Researcher: The target is an acylphosphatase from Actinomyces.

Target sequence: MNIFSRLRGSGSAPGSSPAASDPDAPAGAGMRTIRALVSGQVQGVGFRWYCTEEAQRLGLVGRVSNLPDGDVKVLAQGPADAVSQLVAWLHHGSRWARVDDVRLTELPPGSLTQSDFRPGN

Starting binder sequence: MMTMDELEKLVKKSLGEGSDVKLESYAKDKDIYAFTMDLNGEDMYATFKYDGKDLILLRIPPDQ

Backbone model:
């Protein structure tokens, strides 16, 4: 059984062109920017690689970094539904991680300067 | 607000009433729900959008 046939599996990359000159076409409408602090057994378990893969598949920009205290920091920006999908993913994490908490901070939309999503530090 | 039983009912409705769905866990952000589940004997991760009444399937990743 192939569940993707029910999703109309169009493989188009998420690619929004900001409409900078159209007042009804939101350049930042539906844009969301977040910082998440992820605690638990989240370092040394491939978390950054899987987070990067998930964020890239969602078309997000940002960074995922290990912190000295054992937490992982995630910066992510993009369409609001895509950011929400990443945030929900962070609560599950990678297969070998154990996520105890996700502490989310909303940042001003468009405030990240990254043009891609990569692991940091 | 919603119980796991209520969520499972909505997921079954969205995926098809003949589906053998057992939710294992969920997380949410805003109106997006992400589930791990057993679907017809296979482990599955899927995301849905809640519209106030139904869960609308957004994404099932490829088999891994």
């Amino acid at each position: 059984m192939n569940i993707f046939s029910r999703l109309r599996g169009s493989g188009s990359a998420p690619g929004s062109s900001p409409a900078a000159s159209d007042p009804d076409a939101p350049a930042g409408a539906g844009m969301r920017t977040i910082r998440a602090l992820v605690s638990g057994q989240v370092q040394g378990v491939g978390f950054r690689w899987y987070c990067t893969e998930e964020a890239q598949r969602l078309g997000l920009v940002g960074r995922v970094s290990n912190l000295p205290d054992g937490d992982v920091k995630v910066l992510a920006q993009g369409p609001a539904d895509a950011v929400s999908q990443l945030v929900a993913w962070l609560h599950h994490g990678s297969r070998w991680a154990r996520v105890d908490d996700v502490r989310l901070t909303e940042l001003p939309p468009g405030s990240l300067t990254q043009s891609d999503f990569r692991p940091g530090n | 607000m919603m119980t796991m039983d209520e969520l499972e009912k909505l997921v079954k409705k969205s995926l098809g009433e003949g589906s053998d769905v057992k939710l294992e866990s969920y997380a949410k952000d805003k109106d997006i729900y992400a589930f791990t589940m057993d679907l017809n004997g296979e482990d599955m991760y899927a995301t849905f959008k809640y519209d106030g009444k139904d869960l609308i399937l957004l994404r099932i990743p490829p088999d891994q």

Modeller: Every structure and every effect on binding described here comes from computation, with no experiment behind it.

Researcher: Does K30Y leave the binder binding better or worse than the starting sequence?

Modeller: Better, as predicted. The starting binder has no reliable placement on the target, whereas this variant docks with Y30, in a binder loop, against target R32. An aromatic ring can lie along an arginine where a lysine might be repelled, which may explain the gain. The variant becomes the parent sequence.

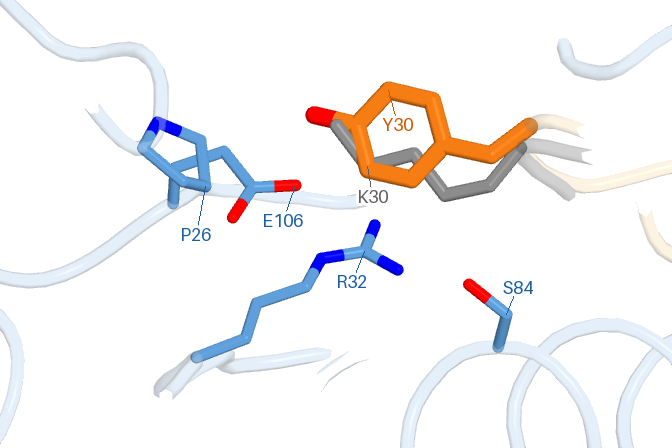
K30Y near target P26, R32, S84 and E106, with the old side chain gray, the new one orange and target residues blue. In every panel, a dashed line is a polar contact in that particular model; the description keeps to bonds found in a majority of the models.

Researcher: Does L58Y leave the binder's affinity intact?

Modeller: No, predicted affinity drops. L58, on the binder's fourth strand, rests against Q85 in a target helix. With tyrosine there, the docking becomes uncertain. The longer, rigid ring may not fit the space that leucine occupies, so L58 stays.

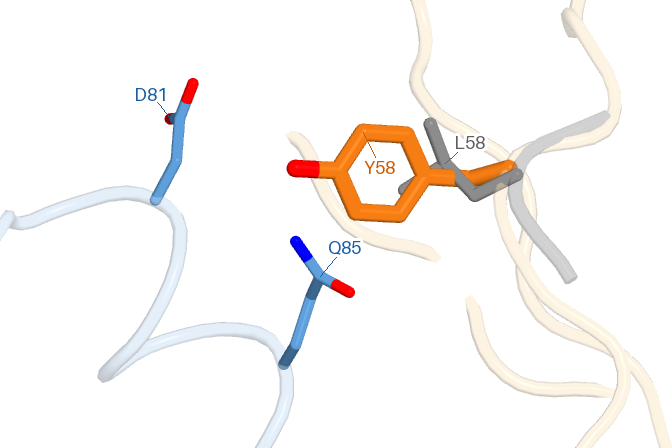
L58Y with target D81 and Q85.

Researcher: Suppose someone swaps in I32F. Is that an upgrade for binding?

Modeller: No, a predicted downgrade. I32, on the binder's second strand, sits against target S84 and Q85, and the phenylalanine variant has no dependable binding position. Both side chains are hydrophobic, so shape is the likelier problem: a broad ring may crowd the helix.

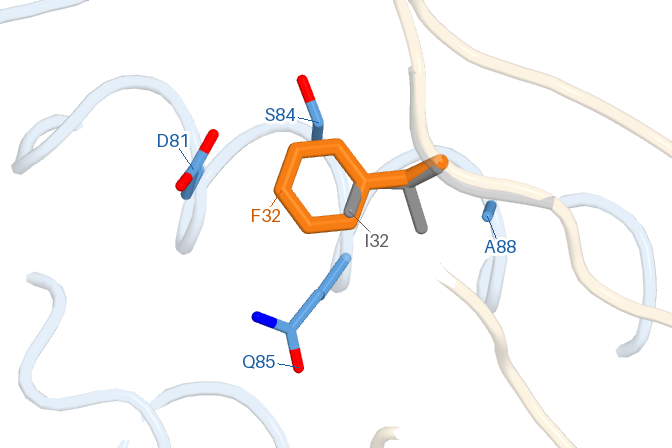
I32F with target D81, S84, Q85 and A88.

Researcher: Is it true that I32K leaves binding unaffected?

Modeller: No, binding is expected to drop. Isoleucine's contacts with target S84 and Q85 again give way to an uncertain placement. As neither a ring nor a flexible, charged chain substitutes, I infer that the position favors a compact hydrophobic group, perhaps also because branched isoleucine suits a strand. I32 stays.

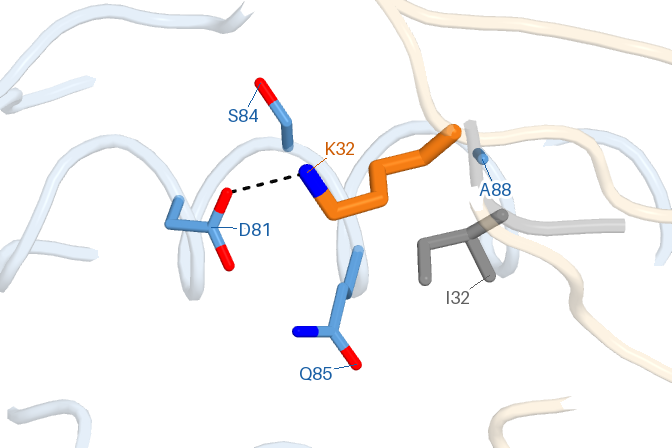
I32K beside target D81, S84, Q85 and A88.

Researcher: Suppose D29Y is introduced. What happens to binding?

Modeller: It is predicted to weaken sharply. D29, on the binder's first strand, forms a salt bridge with target R32, hydrogen-bonds to S84, and nestles against S84 and V87. The tyrosine variant cannot be placed with confidence. Losing the negative charge and adding bulk could both contribute, and the edit is dropped.

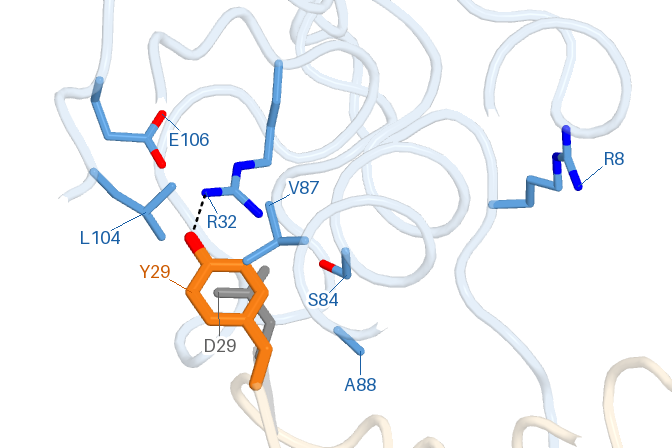
D29Y among target residues including R32, S84, V87 and A88.

Researcher: Does M1R bind better or worse than the parent sequence?

Modeller: Far worse, in the prediction. M1, at the binder's N terminus, has no persistent contact with the target, yet arginine there leaves the whole docking in doubt. The contacts don't explain this. M1 stays.

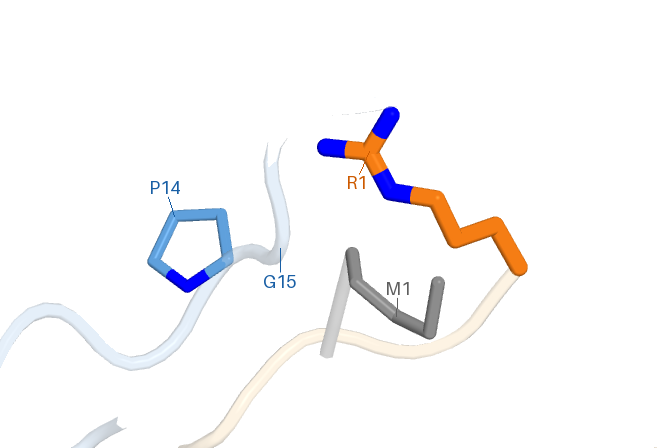
M1R with target P14 and G15.

Researcher: Does affinity survive K28F?

Modeller: Yes, predicted affinity is about intact. K28, on the binder's first strand, has no lasting target contact in the parent sequence. Phenylalanine meets target A13 and P14, reasonable nonpolar partners for a ring, but the binder also shifts position. New contacts bring no net gain here, so K28 is kept.

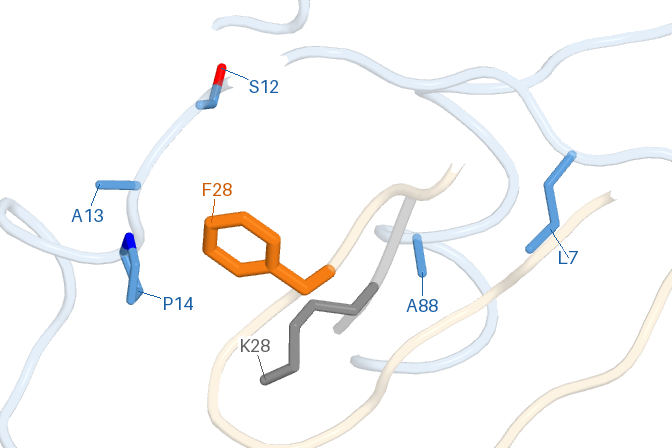
K28F with target L7, S12, A13, P14 and A88.

Researcher: Would F35R be an upgrade?

Modeller: No, a large downgrade is predicted. F35, on the binder's second strand, makes no consistent contact with the target, but the arginine variant loses its defined docking. Phenylalanine may support the binder's own hydrophobic core, where a charge would be costly.

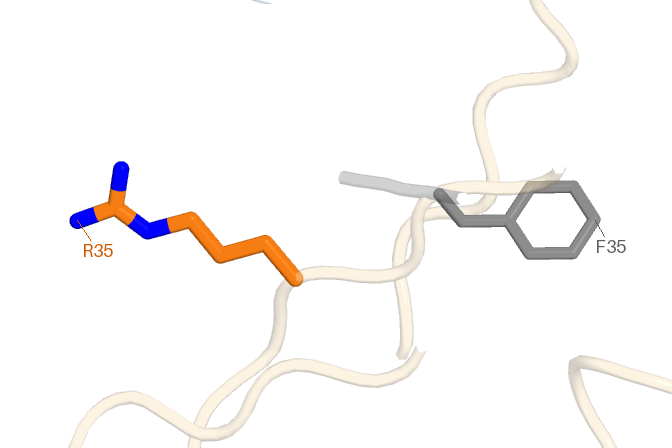
F35R, with no target residue near enough to draw.

Researcher: Is binding unaffected by F35W?

Modeller: No, modelled binding falls. There is no steady target contact to lose at this position, and again no trustworthy placement emerges. The penalty is smaller than with arginine, which would fit an interior site that prefers hydrophobic rings but has limited room.

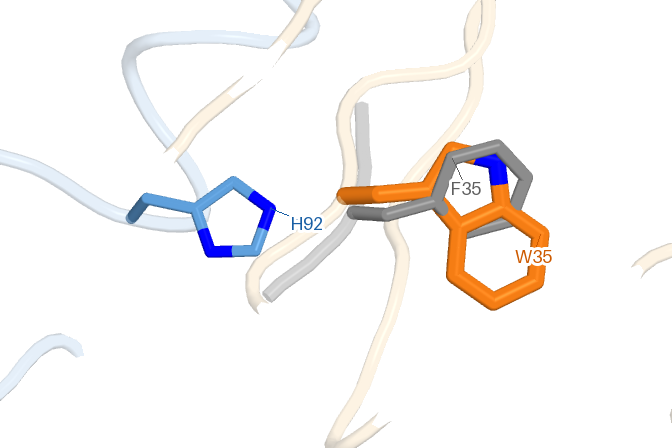
F35W with target H92.

Researcher: What happens to binding with F35H?

Modeller: It is expected to weaken greatly, and the docking is again unresolved. Histidine keeps a ring but is smaller and more polar. Both polar replacements fare worse than tryptophan, suggesting that F35 serves the interface indirectly, by holding the binder's sheet in shape. It stays.

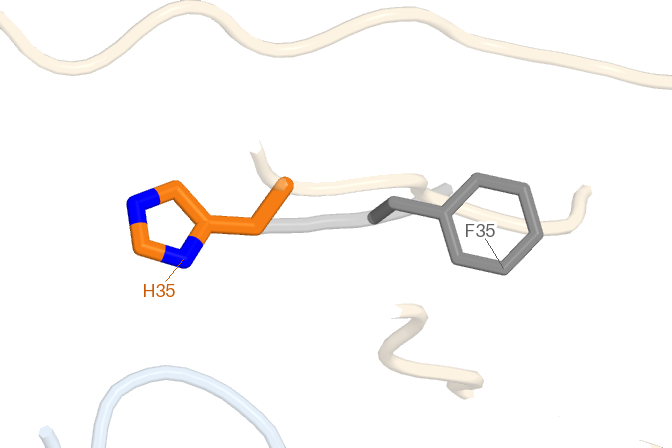
F35H, with no target residue within drawing range.

Researcher: Is D29Q better or worse for binding than the parent sequence?

Modeller: Much worse, by prediction. Aspartate's links to target R32, S84 and V87 give way to an undetermined binding position. Glutamine can hydrogen-bond, but it is longer and neutral and cannot form the salt bridge. Polarity alone appears insufficient, so D29 remains.

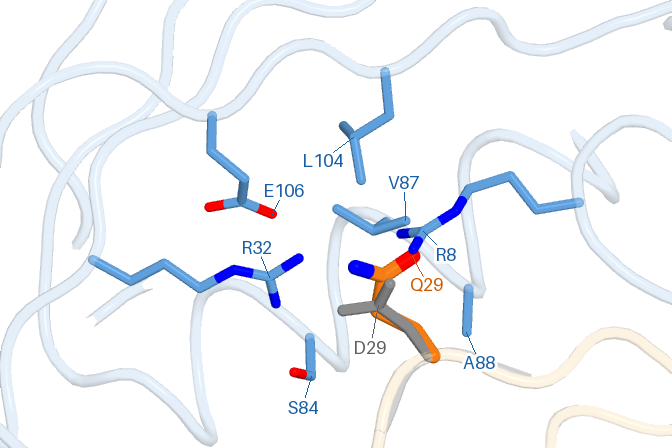
D29Q with nearby target residues including R32, S84 and V87.

Researcher: Does Y45F preserve affinity?

Modeller: Predicted affinity actually increases, by a large margin. On the binder's third strand, both the old and new rings lie against target W89 and H92. Only a hydroxyl is removed, so this aromatic patch may prefer a partner with no polar group to bury. Elsewhere, binder D31 gains contact with target A25, and binder Q64 gains hydrogen bonds to target E54 and W89, which may also help. The parent sequence now carries K30Y+Y45F.

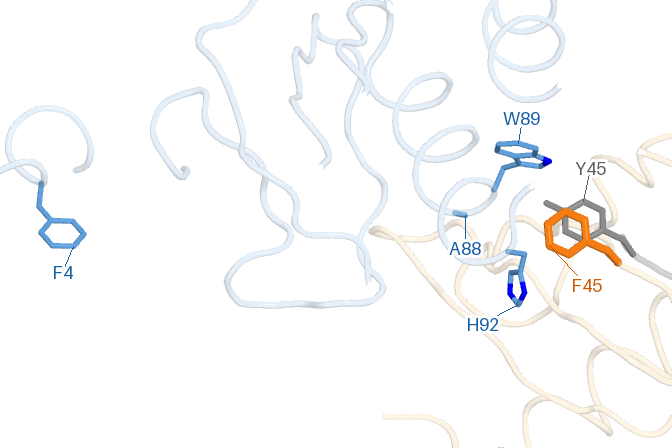
Y45F with target F4, A88, W89 and H92.

Researcher: If someone swaps in D38S, is that an upgrade?

Modeller: No, a computed downgrade. Neither aspartate nor serine at this spot on the binder's second strand keeps a contact with the target, so the interface offers no explanation. D38 is retained.

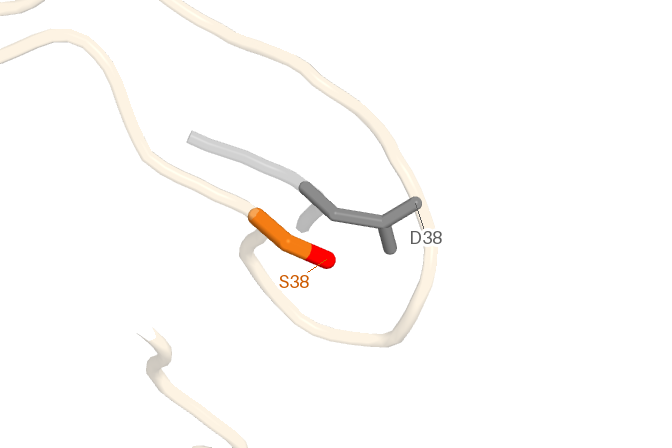
D38S, with no target residue close enough to show.

Researcher: Is it true that L10K leaves binding unaffected?

Modeller: Yes, essentially unaffected in the prediction. Position 10 lies in the binder's first helix, and neither side chain engages the target. Lysine suits helices and may have access to solvent here. With nothing gained, the parent sequence keeps L10.

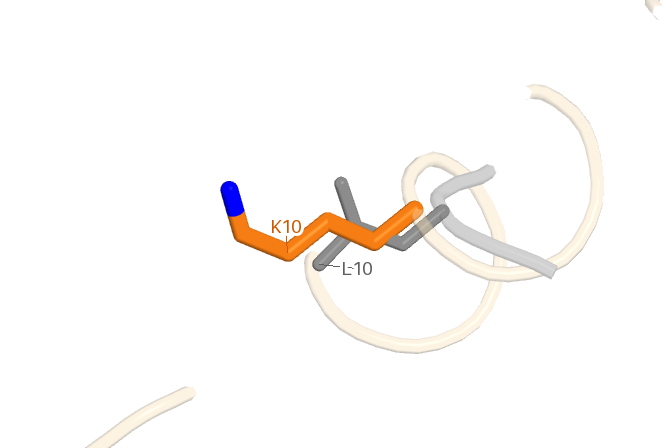
L10K, with no target residue near enough to appear.

Researcher: Suppose L7F goes in. What does binding do?

Modeller: It is predicted to weaken. In that same helix, neither L7 nor F7 holds a target contact. Elsewhere, binder D31 gains a hydrogen bond to the backbone of target A27, while binder D63 loses its salt bridge with target R95. The larger ring may disturb the binder's interior and nudge distant contacts. L7 stays.

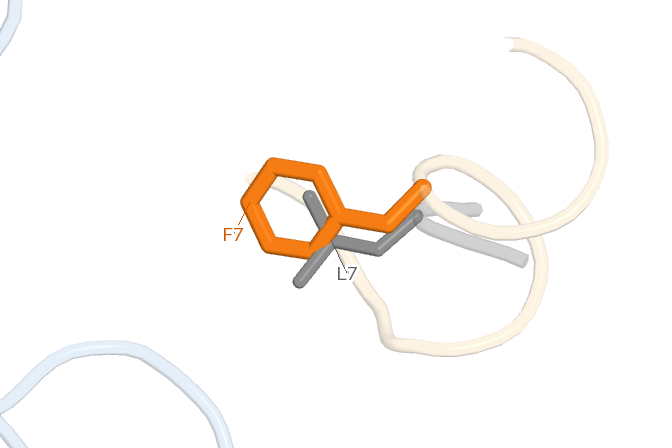
L7F, with no target residue in drawing range.

Researcher: Does P61A bind better or worse than the parent sequence?

Modeller: Better, according to the prediction. P61, on the binder's fourth strand, only grazes target E54, and alanine has no stable contact. The binder's tail changes partners: Q64 gains a backbone-to-backbone hydrogen bond with target R95 but loses its bonds to E54 and W89, and D63 loses its salt bridge with R95.

Removing proline may free the backbone to settle more comfortably, though the contacts alone don't account for the gain. L7F loses the same salt bridge with the opposite outcome, so that bridge is a poor guide. P61A joins the parent sequence.

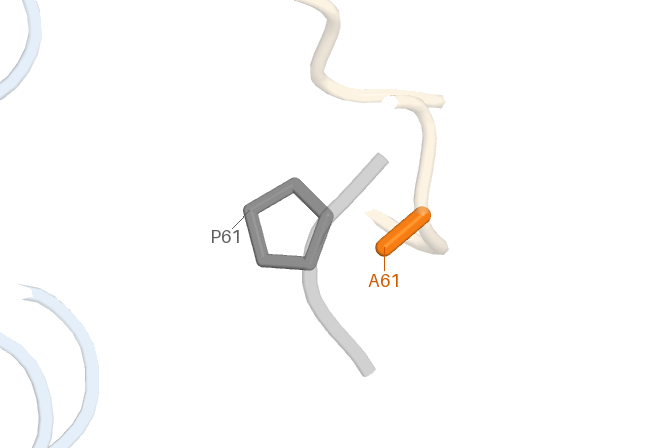
P61A, with no target residue close enough to draw.

Researcher: Does D29S leave affinity intact?

Modeller: No, predicted affinity drops steeply. Serine still touches target S84 and V87, but the salt bridge to R32 and the hydrogen bond to S84 disappear. The binder shifts, its K28 loses links to target P23 and D24, and its Y30 leaves target P26. Large, medium and small neutral replacements all fare far worse, which points to aspartate's charge and geometry as an anchor. D29 stays.

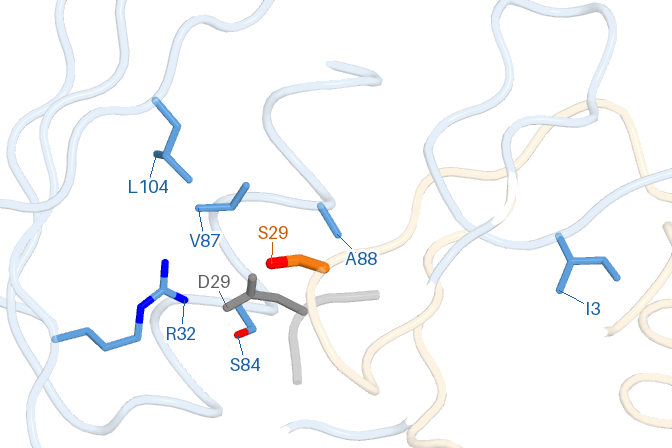
D29S with target residues including R32, S84, V87 and A88.

Researcher: Which design comes out best overall?

Modeller: K30Y+Y45F+P61A. It is predicted to bind far better than the starting binder, and its interface is modelled with confidence.

Final binder sequence: MMTMDELEKLVKKSLGEGSDVKLESYAKDYDIYAFTMDLNGEDMFATFKYDGKDLILLRIAPDQ

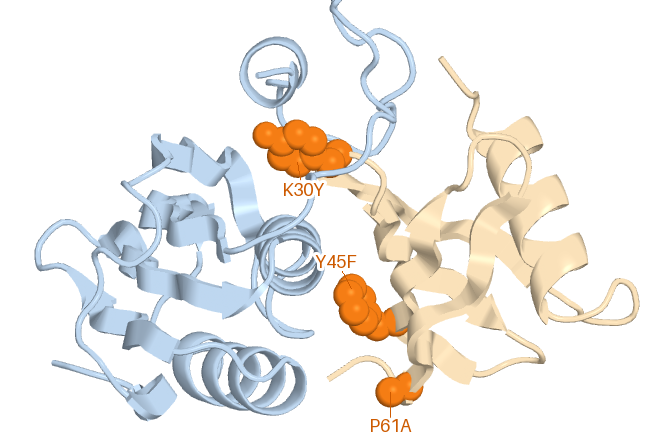
The final complex, with the target pale blue, the binder pale orange and the side chains that differ from the start as orange spheres.

Researcher: What does this target want from a binder?

Modeller: The predictions favor strands laid against the target helix that runs from D81 to H92. They favor aspartate at binder position 29, pairing with target R32 and S84, and tyrosine at 30, against target R32 and the A25 to A27 loop. Along the helix, they favor aliphatic side chains at binder 32 and 58 near target Q85, and a ring without a hydroxyl at binder 45 against target W89 and H92. Alanine is preferred to proline at binder 61.

Other modelled contacts are not tested by edits. Binder S25, A27, A34 and T36 gather around target H92, while binder K49 and R59 form salt bridges with target D81 and E54. Binder K28 pairs with target D24 in the final design, although it proves replaceable in an earlier parent sequence.

The predictions argue against neutralizing binder D29, putting aromatic rings at 32 or 58, or putting lysine at 32. They also discourage treating residues without target contacts as free to change: binder L10 tolerates lysine, but every replacement tried at M1, L7, F35 and D38 lowers predicted binding.